The target is a TlpA family protein disulfide reductase from Crocinitomicaceae.

Target sequence: MRAINFTLLNQEGEMVALSDYKGKVVLLDFWASWCGPCRKENPNLVEAYNKYHKSKFKNGKGFEVLSVSLDKNEKAWIKAIEKDQLEWDGHVWDKKGQIARKYGVRSIPHGFLIDGEGNIVAQGNDIRGIGLHIEIEKMLE

Starting minibinder sequence: DYKLRYALYQIREFLRFNIEDQKKAEEFYQKMKKELPGATKEEMKELARKLFKELGPEYEEELEKALDMLDWNFWVLNQ

The two are predicted to dock like this:
Amino acid sequence: MRAINFTLLNQEGEMVALSDYKGKVVLLDFWASWCGPCRKENPNLVEAYNKYHKSKFKNGKGFEVLSVSLDKNEKAWIKAIEKDQLEWDGHVWDKKGQIARKYGVRSIPHGFLIDGEGNIVAQGNDIRGIGLHIEIEKMLE
Amino acid sequence: DYKLRYALYQIREFLRFNIEDQKKAEEFYQKMKKELPGATKEEMKELARKLFKELGPEYEEELEKALDMLDWNFWVLNQ
Repeated sequence: MRAINFTLLNQEGEMVALSDYKGKVVLLDFWASWCGPCRKENPNLVEAYNKYHKSKFKNGKGFEVLSVSLDKNEKAWIKAIEKDQLEWDGHVWDKKGQIARKYGVRSIPHGFLIDGEGNIVAQGNDIRGIGLHIEIEKMLE
Repeated sequence: DYKLRYALYQIREFLRFNIEDQKKAEEFYQKMKKELPGATKEEMKELARKLFKELGPEYEEELEKALDMLDWNFWVLNQ
């Protein structure tokens, strides 16, 4: 199943597209600052990013996180990025929830693990907690 | 009734994460749980405003997040 391309603005007002990540393994993560379970999962995403960021994969080189926020309040969004130490570049704002709807996301947190060719290889509960690390490990070269 | 369970789960986890007094968080959860079935979005938002007023003005940011959470929950409930 192919990931759907989209373009959203980051916290600096710059355009970021999912297609910018072609060639890399990407965790596409839908969250919000008000989502308690999302906040509880964030340390796991940080751990995965730090561990796999420079890894080589069968169908990609490098691991990135693209965090899509459903927040309506920009300050709350940015403050949560800082507070949870989400220290990757890929932070975009789906203010109207349009991209979440295109992906069929009805509950958050919800993530999609995407290989370097743009294929969704795992999603949702399969990539919560240790499951995220298990699925990333399957993709290593 | 999956949608209702999701909405209640989000409410409970939101309150636990954002309210320091866990007994107060649970008290608020039980009040919101009781009201949620059959309530409109605006009725639940007004309840949230009333409950967070009891906590004081230092919780204004958390109230705004609660209102956003309720917007999402009602969108899910209405699908």

Every structure and outcome described here is a computational prediction, and none is a laboratory measurement.

## Variant 1: Y9L+W72E

With Y9L+W72E, predicted affinity falls sharply. In the starting binder, Y9 on helix 1 rests against target P37, while W72 on helix 4 lies against target W34 and L70. The variant cannot be placed reliably on the target. Putting a carboxylate against that nonpolar patch is a likely cause, although the two changes are not separated here. The starting sequence remains the working design.

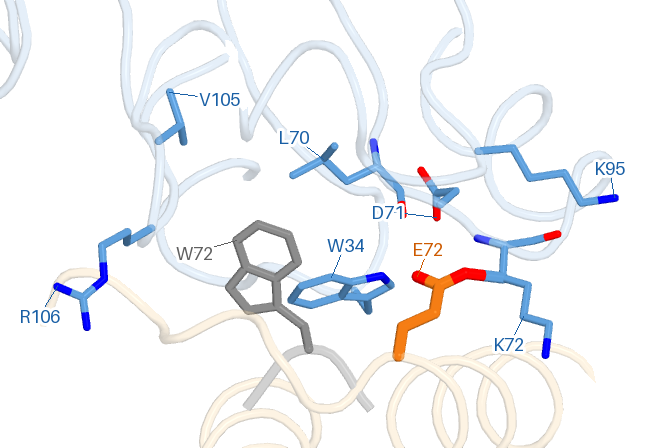
W72E, with the old side chain in gray, the new one in orange and target residues, including W34, L70 and R106, in blue. The close-ups each come from a single predicted structure, whose polar contacts are dashed; the text goes by what most predictions agree on, which may be fewer bonds.

## Variant 2: Y9L+F17Y

Y9L+F17Y leaves computed binding about level. Along helix 1, the leucine gives up the contact that Y9 makes with target P37. The new tyrosine keeps the phenylalanine's contact with target R39 and adds a hydrogen bond to it, and binder Y2 gains a hydrogen bond to target R106. Losses and gains may cancel, or each may matter little. Neither change is kept.

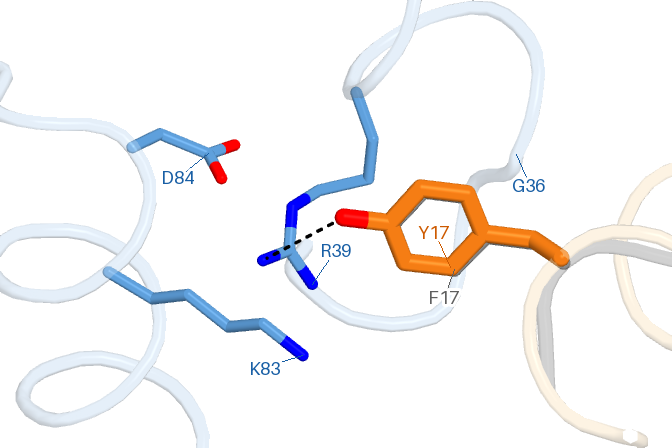
F17Y beside target G36, R39, K83 and D84.

## Variant 3: E13H

The change E13H is predicted to be damaging and is dropped. Binder E13, on helix 1, touches target P37 and forms a salt bridge with target K40. With histidine there, no dependable arrangement of the complex emerges. Histidine is mostly uncharged at neutral pH, so it is probably a poor replacement as the lysine's partner.

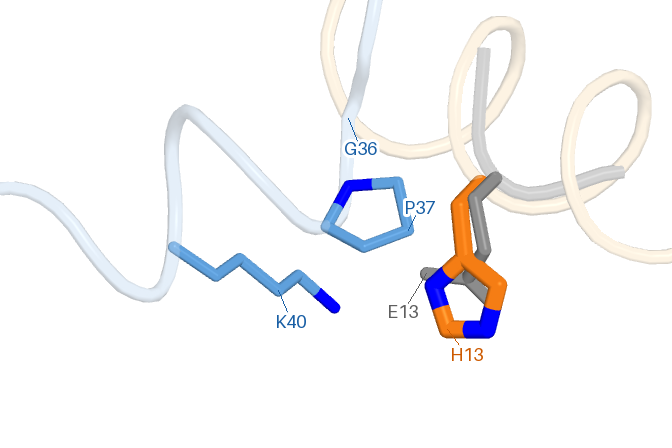
E13H with target G36, P37 and K40.

## Variant 4: K65M

K65M, on helix 4, makes computed binding go up. The original lysine lies against target S33, W34 and A76, but carries its positive charge close to target R39. Methionine preserves that packing with a similarly flexible, neutral chain, which suggests that the gain comes from relieving repulsion. Elsewhere, binder Q10, E13 and W72 pick up contacts with target P37, G36 and I108, respectively. K65M enters the working design.

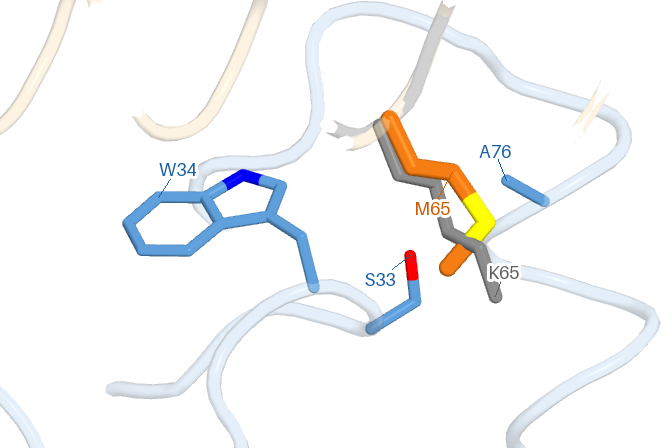
K65M among target S33, W34 and A76.

## Variant 5: Q10F+E61Q

When Q10F+E61Q is introduced, predicted affinity falls steeply, and the pair is discarded. Binder Q10, on helix 1, touches target P37 and hydrogen-bonds to the backbone of target I108. Binder E61, on helix 4, forms a salt bridge with target K79. Phenylalanine cannot supply that hydrogen bond, and glutamine lacks the charge for the bridge. Either loss could explain why the variant has no well-defined binding mode.

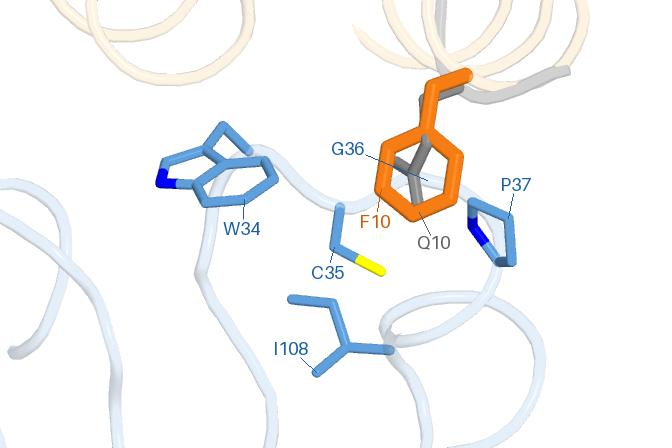
Q10F near target W34, C35, G36, P37 and I108.

## Variant 6: M69W

M69W is predicted to be severely damaging. Binder M69 sits on helix 4 against target W34, and once it becomes tryptophan the binder's position on the target is uncertain. Although both side chains are hydrophobic, a rigid indole probably needs more room than this site offers. The working design retains methionine.

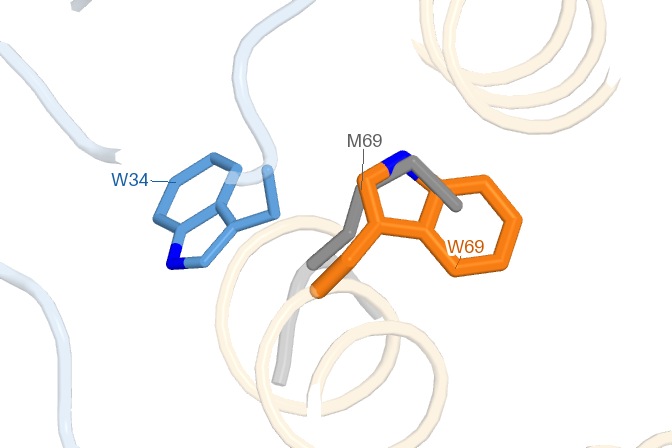
M69W next to target W34.

## Variant 7: E13L

With E13L, computed binding goes down. Leucine still meets target G36 and P37 from helix 1, but the salt bridge to target K40 is gone. New contacts, from binder Q10 to target C35 and from binder F17 to target G36 and K40, do not make up the difference. Together with the histidine result, this points to negative charge as the valuable feature of position 13, and glutamate stays.

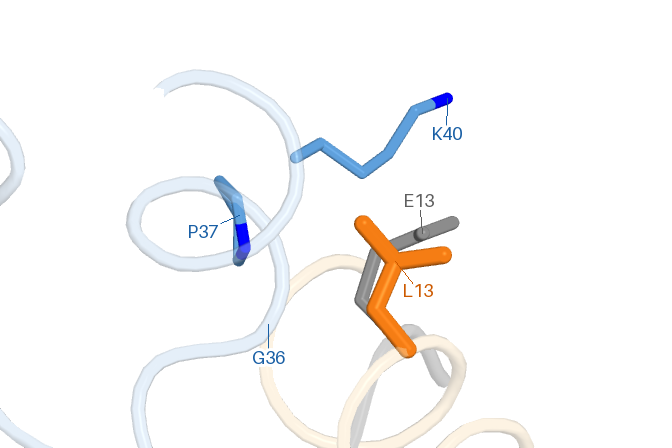
E13L alongside target G36, P37 and K40.

## Variant 8: D68M+Q79E

D68M+Q79E brings a large fall in predicted affinity and is set aside. Binder D68, on helix 4, lies against target K72, whereas binder Q79, at the end of the chain, only grazes target R106. Removing an acidic group near a lysine may be costly. However, the modelled complex is too uncertain to show new contacts, and neither change can be singled out.

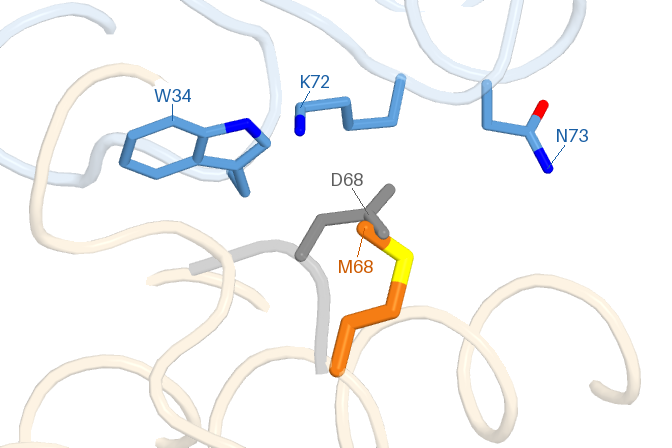
D68M with target W34, K72 and N73.

## Variant 9: N18F

The helix 1 change N18F is predicted to be advantageous. Asparagine has no lasting contact with the target, but phenylalanine reaches target W34, joining binder F14, M65, M69 and W72 around it. Covering more of that indole with nonpolar surface is the likely benefit. Meanwhile, binder W72 trades its contact with target I108 for one with target R106, which binder W75 ceases to touch. N18F is carried forward.

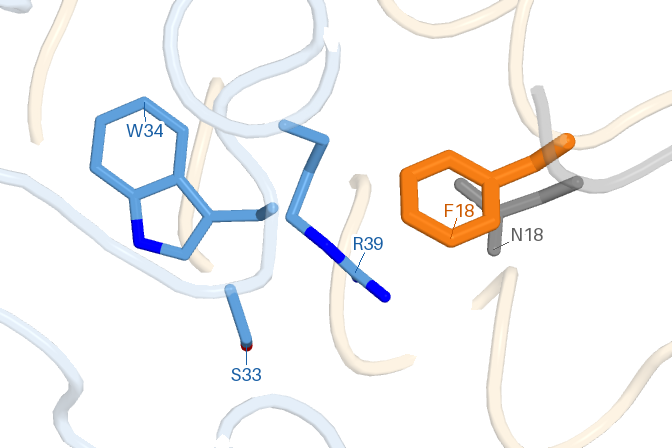
N18F beside target S33, W34 and R39.

## Variant 10: M69E

After M69E, computed binding goes far down, so the change is rejected. Methionine offers target W34 a nonpolar surface from helix 4, while the glutamate variant finds no reliable placement. A carboxylate in this position would presumably have to shed water without gaining a charged partner. Being close to methionine in size is apparently not enough.

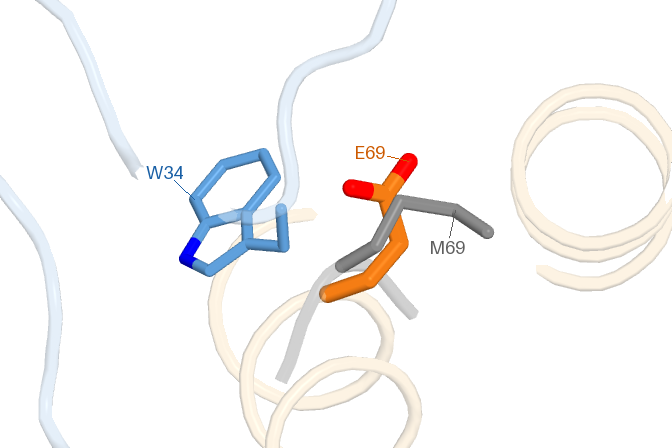
M69E and the neighbouring target W34.

## Variant 11: K3L+D68P

K3L+D68P is predicted to be highly damaging. On helix 1, leucine removes a positive charge near target R106 and makes no persistent contact of its own. On helix 4, aspartate touches target W34 and K72, but proline touches only W34. Binder D71 also loses its packing and salt bridge with target K72, and binder M65 loses target S33, although binder W72 gains target S107 and I108.

Proline lacks the backbone amide hydrogen that a helix uses, so distortion of helix 4 is a plausible cause, though it is not tested alone. Neither change is adopted.

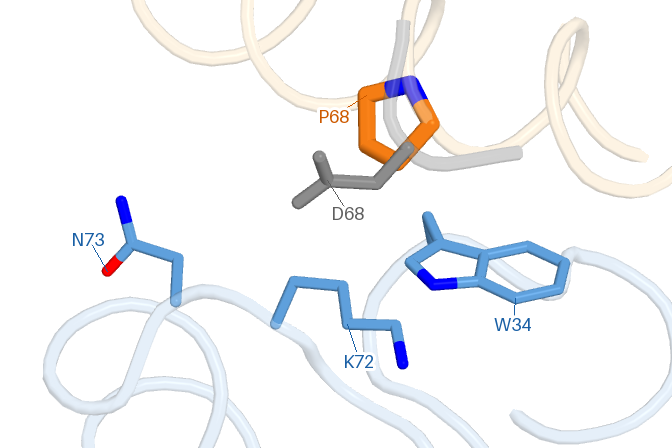
D68P near target W34, K72 and N73.

## Variant 12: L15F+F17Y

With L15F+F17Y, both on helix 1, predicted affinity rises. Binder F17 touches only target R39, whereas tyrosine spreads across target G36, R39 and K40. Position 15 has no consistent contact with the target before or after. Binder W75 regains target R106, and binder D71 loses its packing against target K72 while keeping the salt bridge.

Since F17Y gives no net gain alongside Y9L, the benefit may depend on retaining Y9 or on an effect of F15 within the binder. Both changes join the working design.

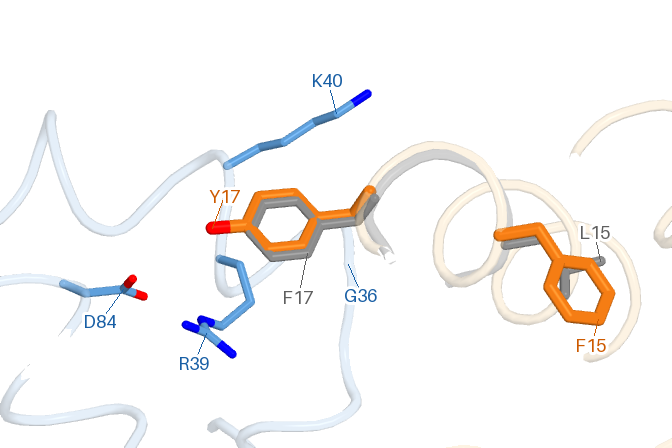
F17Y and L15F, shown with target G36, R39, K40 and D84.

## Variant 13: L4R

L4R is predicted to be tolerated, with no clear gain. Neither leucine nor arginine at this helix 1 position holds a contact with the target, which probably explains why so different a side chain matters so little. The working design keeps leucine.

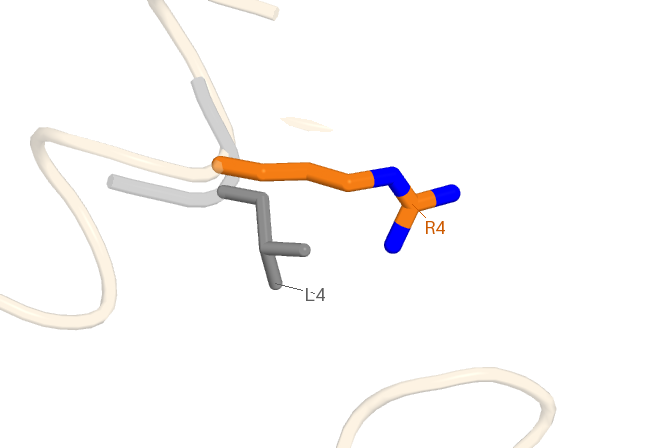
L4R, with no target residue close enough to be drawn.

## Variant 14: I19L+M69A

I19L+M69A sends computed binding down and is not retained. Binder position 19, in a loop, makes no regular target contact with either side chain. Alanine at 69 still touches target W34, but binder W72 loses a hydrogen bond to the backbone of target R106, and binder W75 loses its contact with that arginine. The cost could arise in the loop or in the packing around helix 4, and this variant cannot distinguish them.

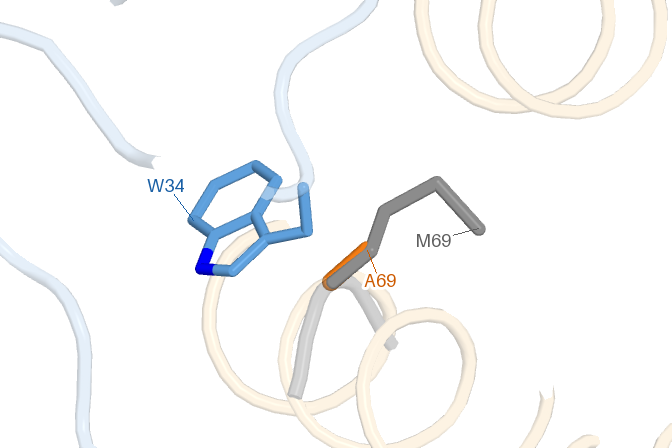
M69A beside target W34.

## Variant 15: E58D

Predicted affinity is essentially unchanged by E58D. The change shortens an acidic side chain in a binder loop while preserving its charge, and neither form engages the target steadily. It is not carried forward.

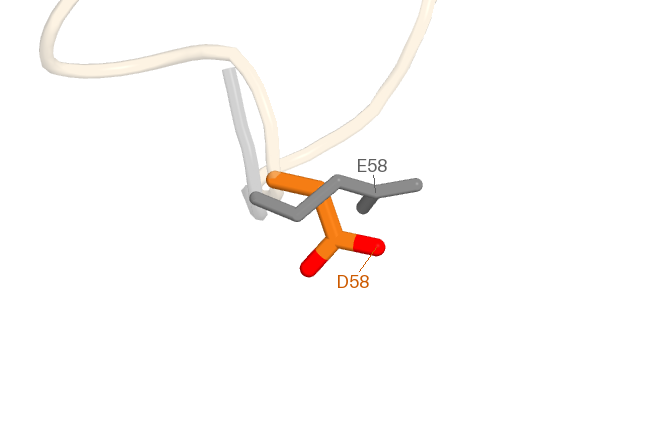
E58D, with no target residue near enough to appear.

## Variant 16: M69A+N73L

The helix 4 pair M69A+N73L is predicted to be advantageous and enters the working design. Alanine maintains the contact with target W34, while binder position 73 has no stable target contact as either residue. Binder D71 regains its packing against target K72 as binder D68 loses its own, and the W72 hydrogen bond and W75 contact to target R106 disappear again.

Those R106 losses also occur in variant 14, which has the opposite outcome, so the contacts do not readily explain the gain. Leucine, one helical turn from position 69, favors a helix more than asparagine does and might fill space left by methionine. Neither change can be credited alone.

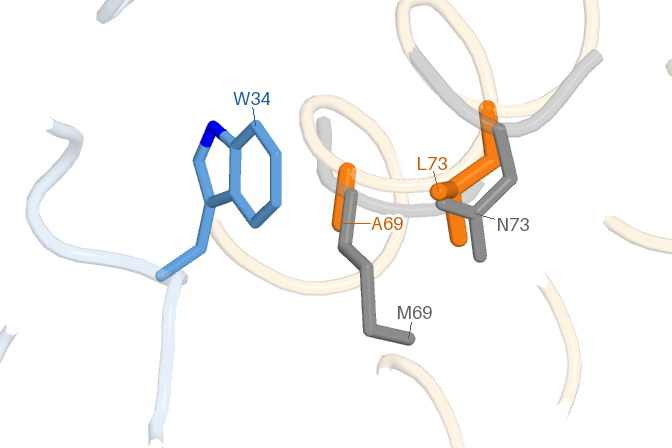
M69A and N73L with target W34.

## Variant 17: T40S

With T40S, computed binding holds about steady. The change removes a methyl group from a binder loop residue that has no sustained contact with the target in either form, so little effect on recognition is expected. Threonine remains in the working design.

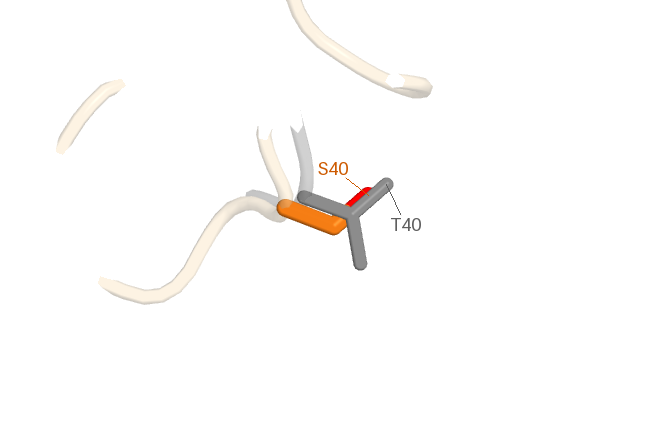
T40S, with no target residue within drawing range.

## Variant 18: F18Q+D71E

F18Q+D71E makes predicted affinity fall markedly, and both changes are discarded. On helix 1, glutamine gives up the phenylalanine's contact with target W34 and only brushes target S33 and R39. On helix 4, glutamate preserves the salt bridge to target K72 but loses the aspartate's packing against it. Given the benefit of N18F alone, loss of the aromatic ring is the likelier main cause, though D71E may contribute.

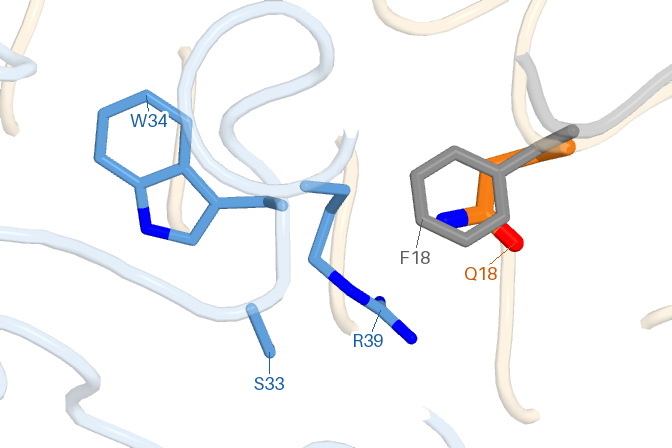
F18Q near target S33, W34 and R39.

## The resulting design

The best design overall is variant 16, which carries L15F+F17Y+N18F+K65M+M69A+N73L. Its predicted affinity is far above that of the starting binder, and its interface is modelled with confidence.

Final sequence: DYKLRYALYQIREFFRYFIEDQKKAEEFYQKMKKELPGATKEEMKELARKLFKELGPEYEEELEMALDALDWLFWVLNQ

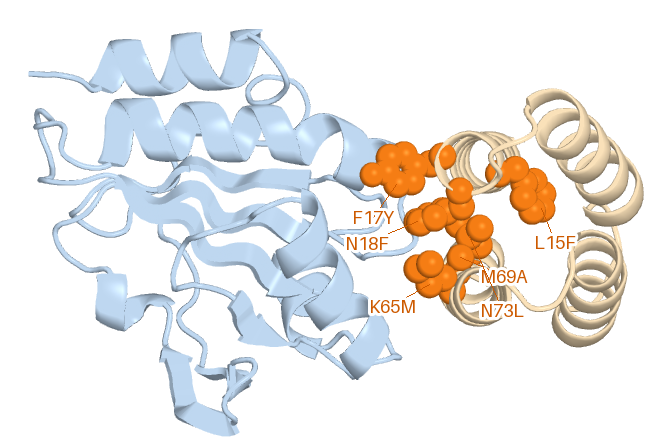
The whole final complex, with the target in pale blue, the binder in pale orange and side chains that differ from the start as orange spheres.

## What the target asks of a binder

The predictions favor a nonpolar enclosure for target W34, built from binder F14 and F18 on helix 1 and M65, A69 and W72 on helix 4. The clearest gains come from an aromatic ring at 18 and a neutral, flexible chain at 65, near target R39. Position 69 accepts methionine, or alanine when paired with leucine at 73. Binder W72 also spans target L70, R106, S107 and I108, which argues for a large aromatic residue there.

Around this centre, the favored design matches the target's lysines with acidic residues: binder E13 with K40, E61 with K79 and D71 with K72. Of these, only E13 is tested by itself, and both replacements lower predicted affinity. Binder Y6 and Q10 hydrogen-bond to the backbone of target I108, and binder E64 hydrogen-bonds to target N73. Further aromatic contacts come from binder Y9 on target P37, binder W75 on target R101, and binder Y17, favored together with F15, across target G36, R39 and K40.

The predictions argue against tryptophan or glutamate at binder position 69, a positive charge at 65 and loss of the negative charge at 13. With less certainty, because the evidence comes from paired changes, they also disfavor proline within helix 4, an acid at 72, a polar residue at 18, phenylalanine at 10 and methionine at 68. The changes tried at 4, 40 and 58, off the contact surface, offer no computed gain in binding.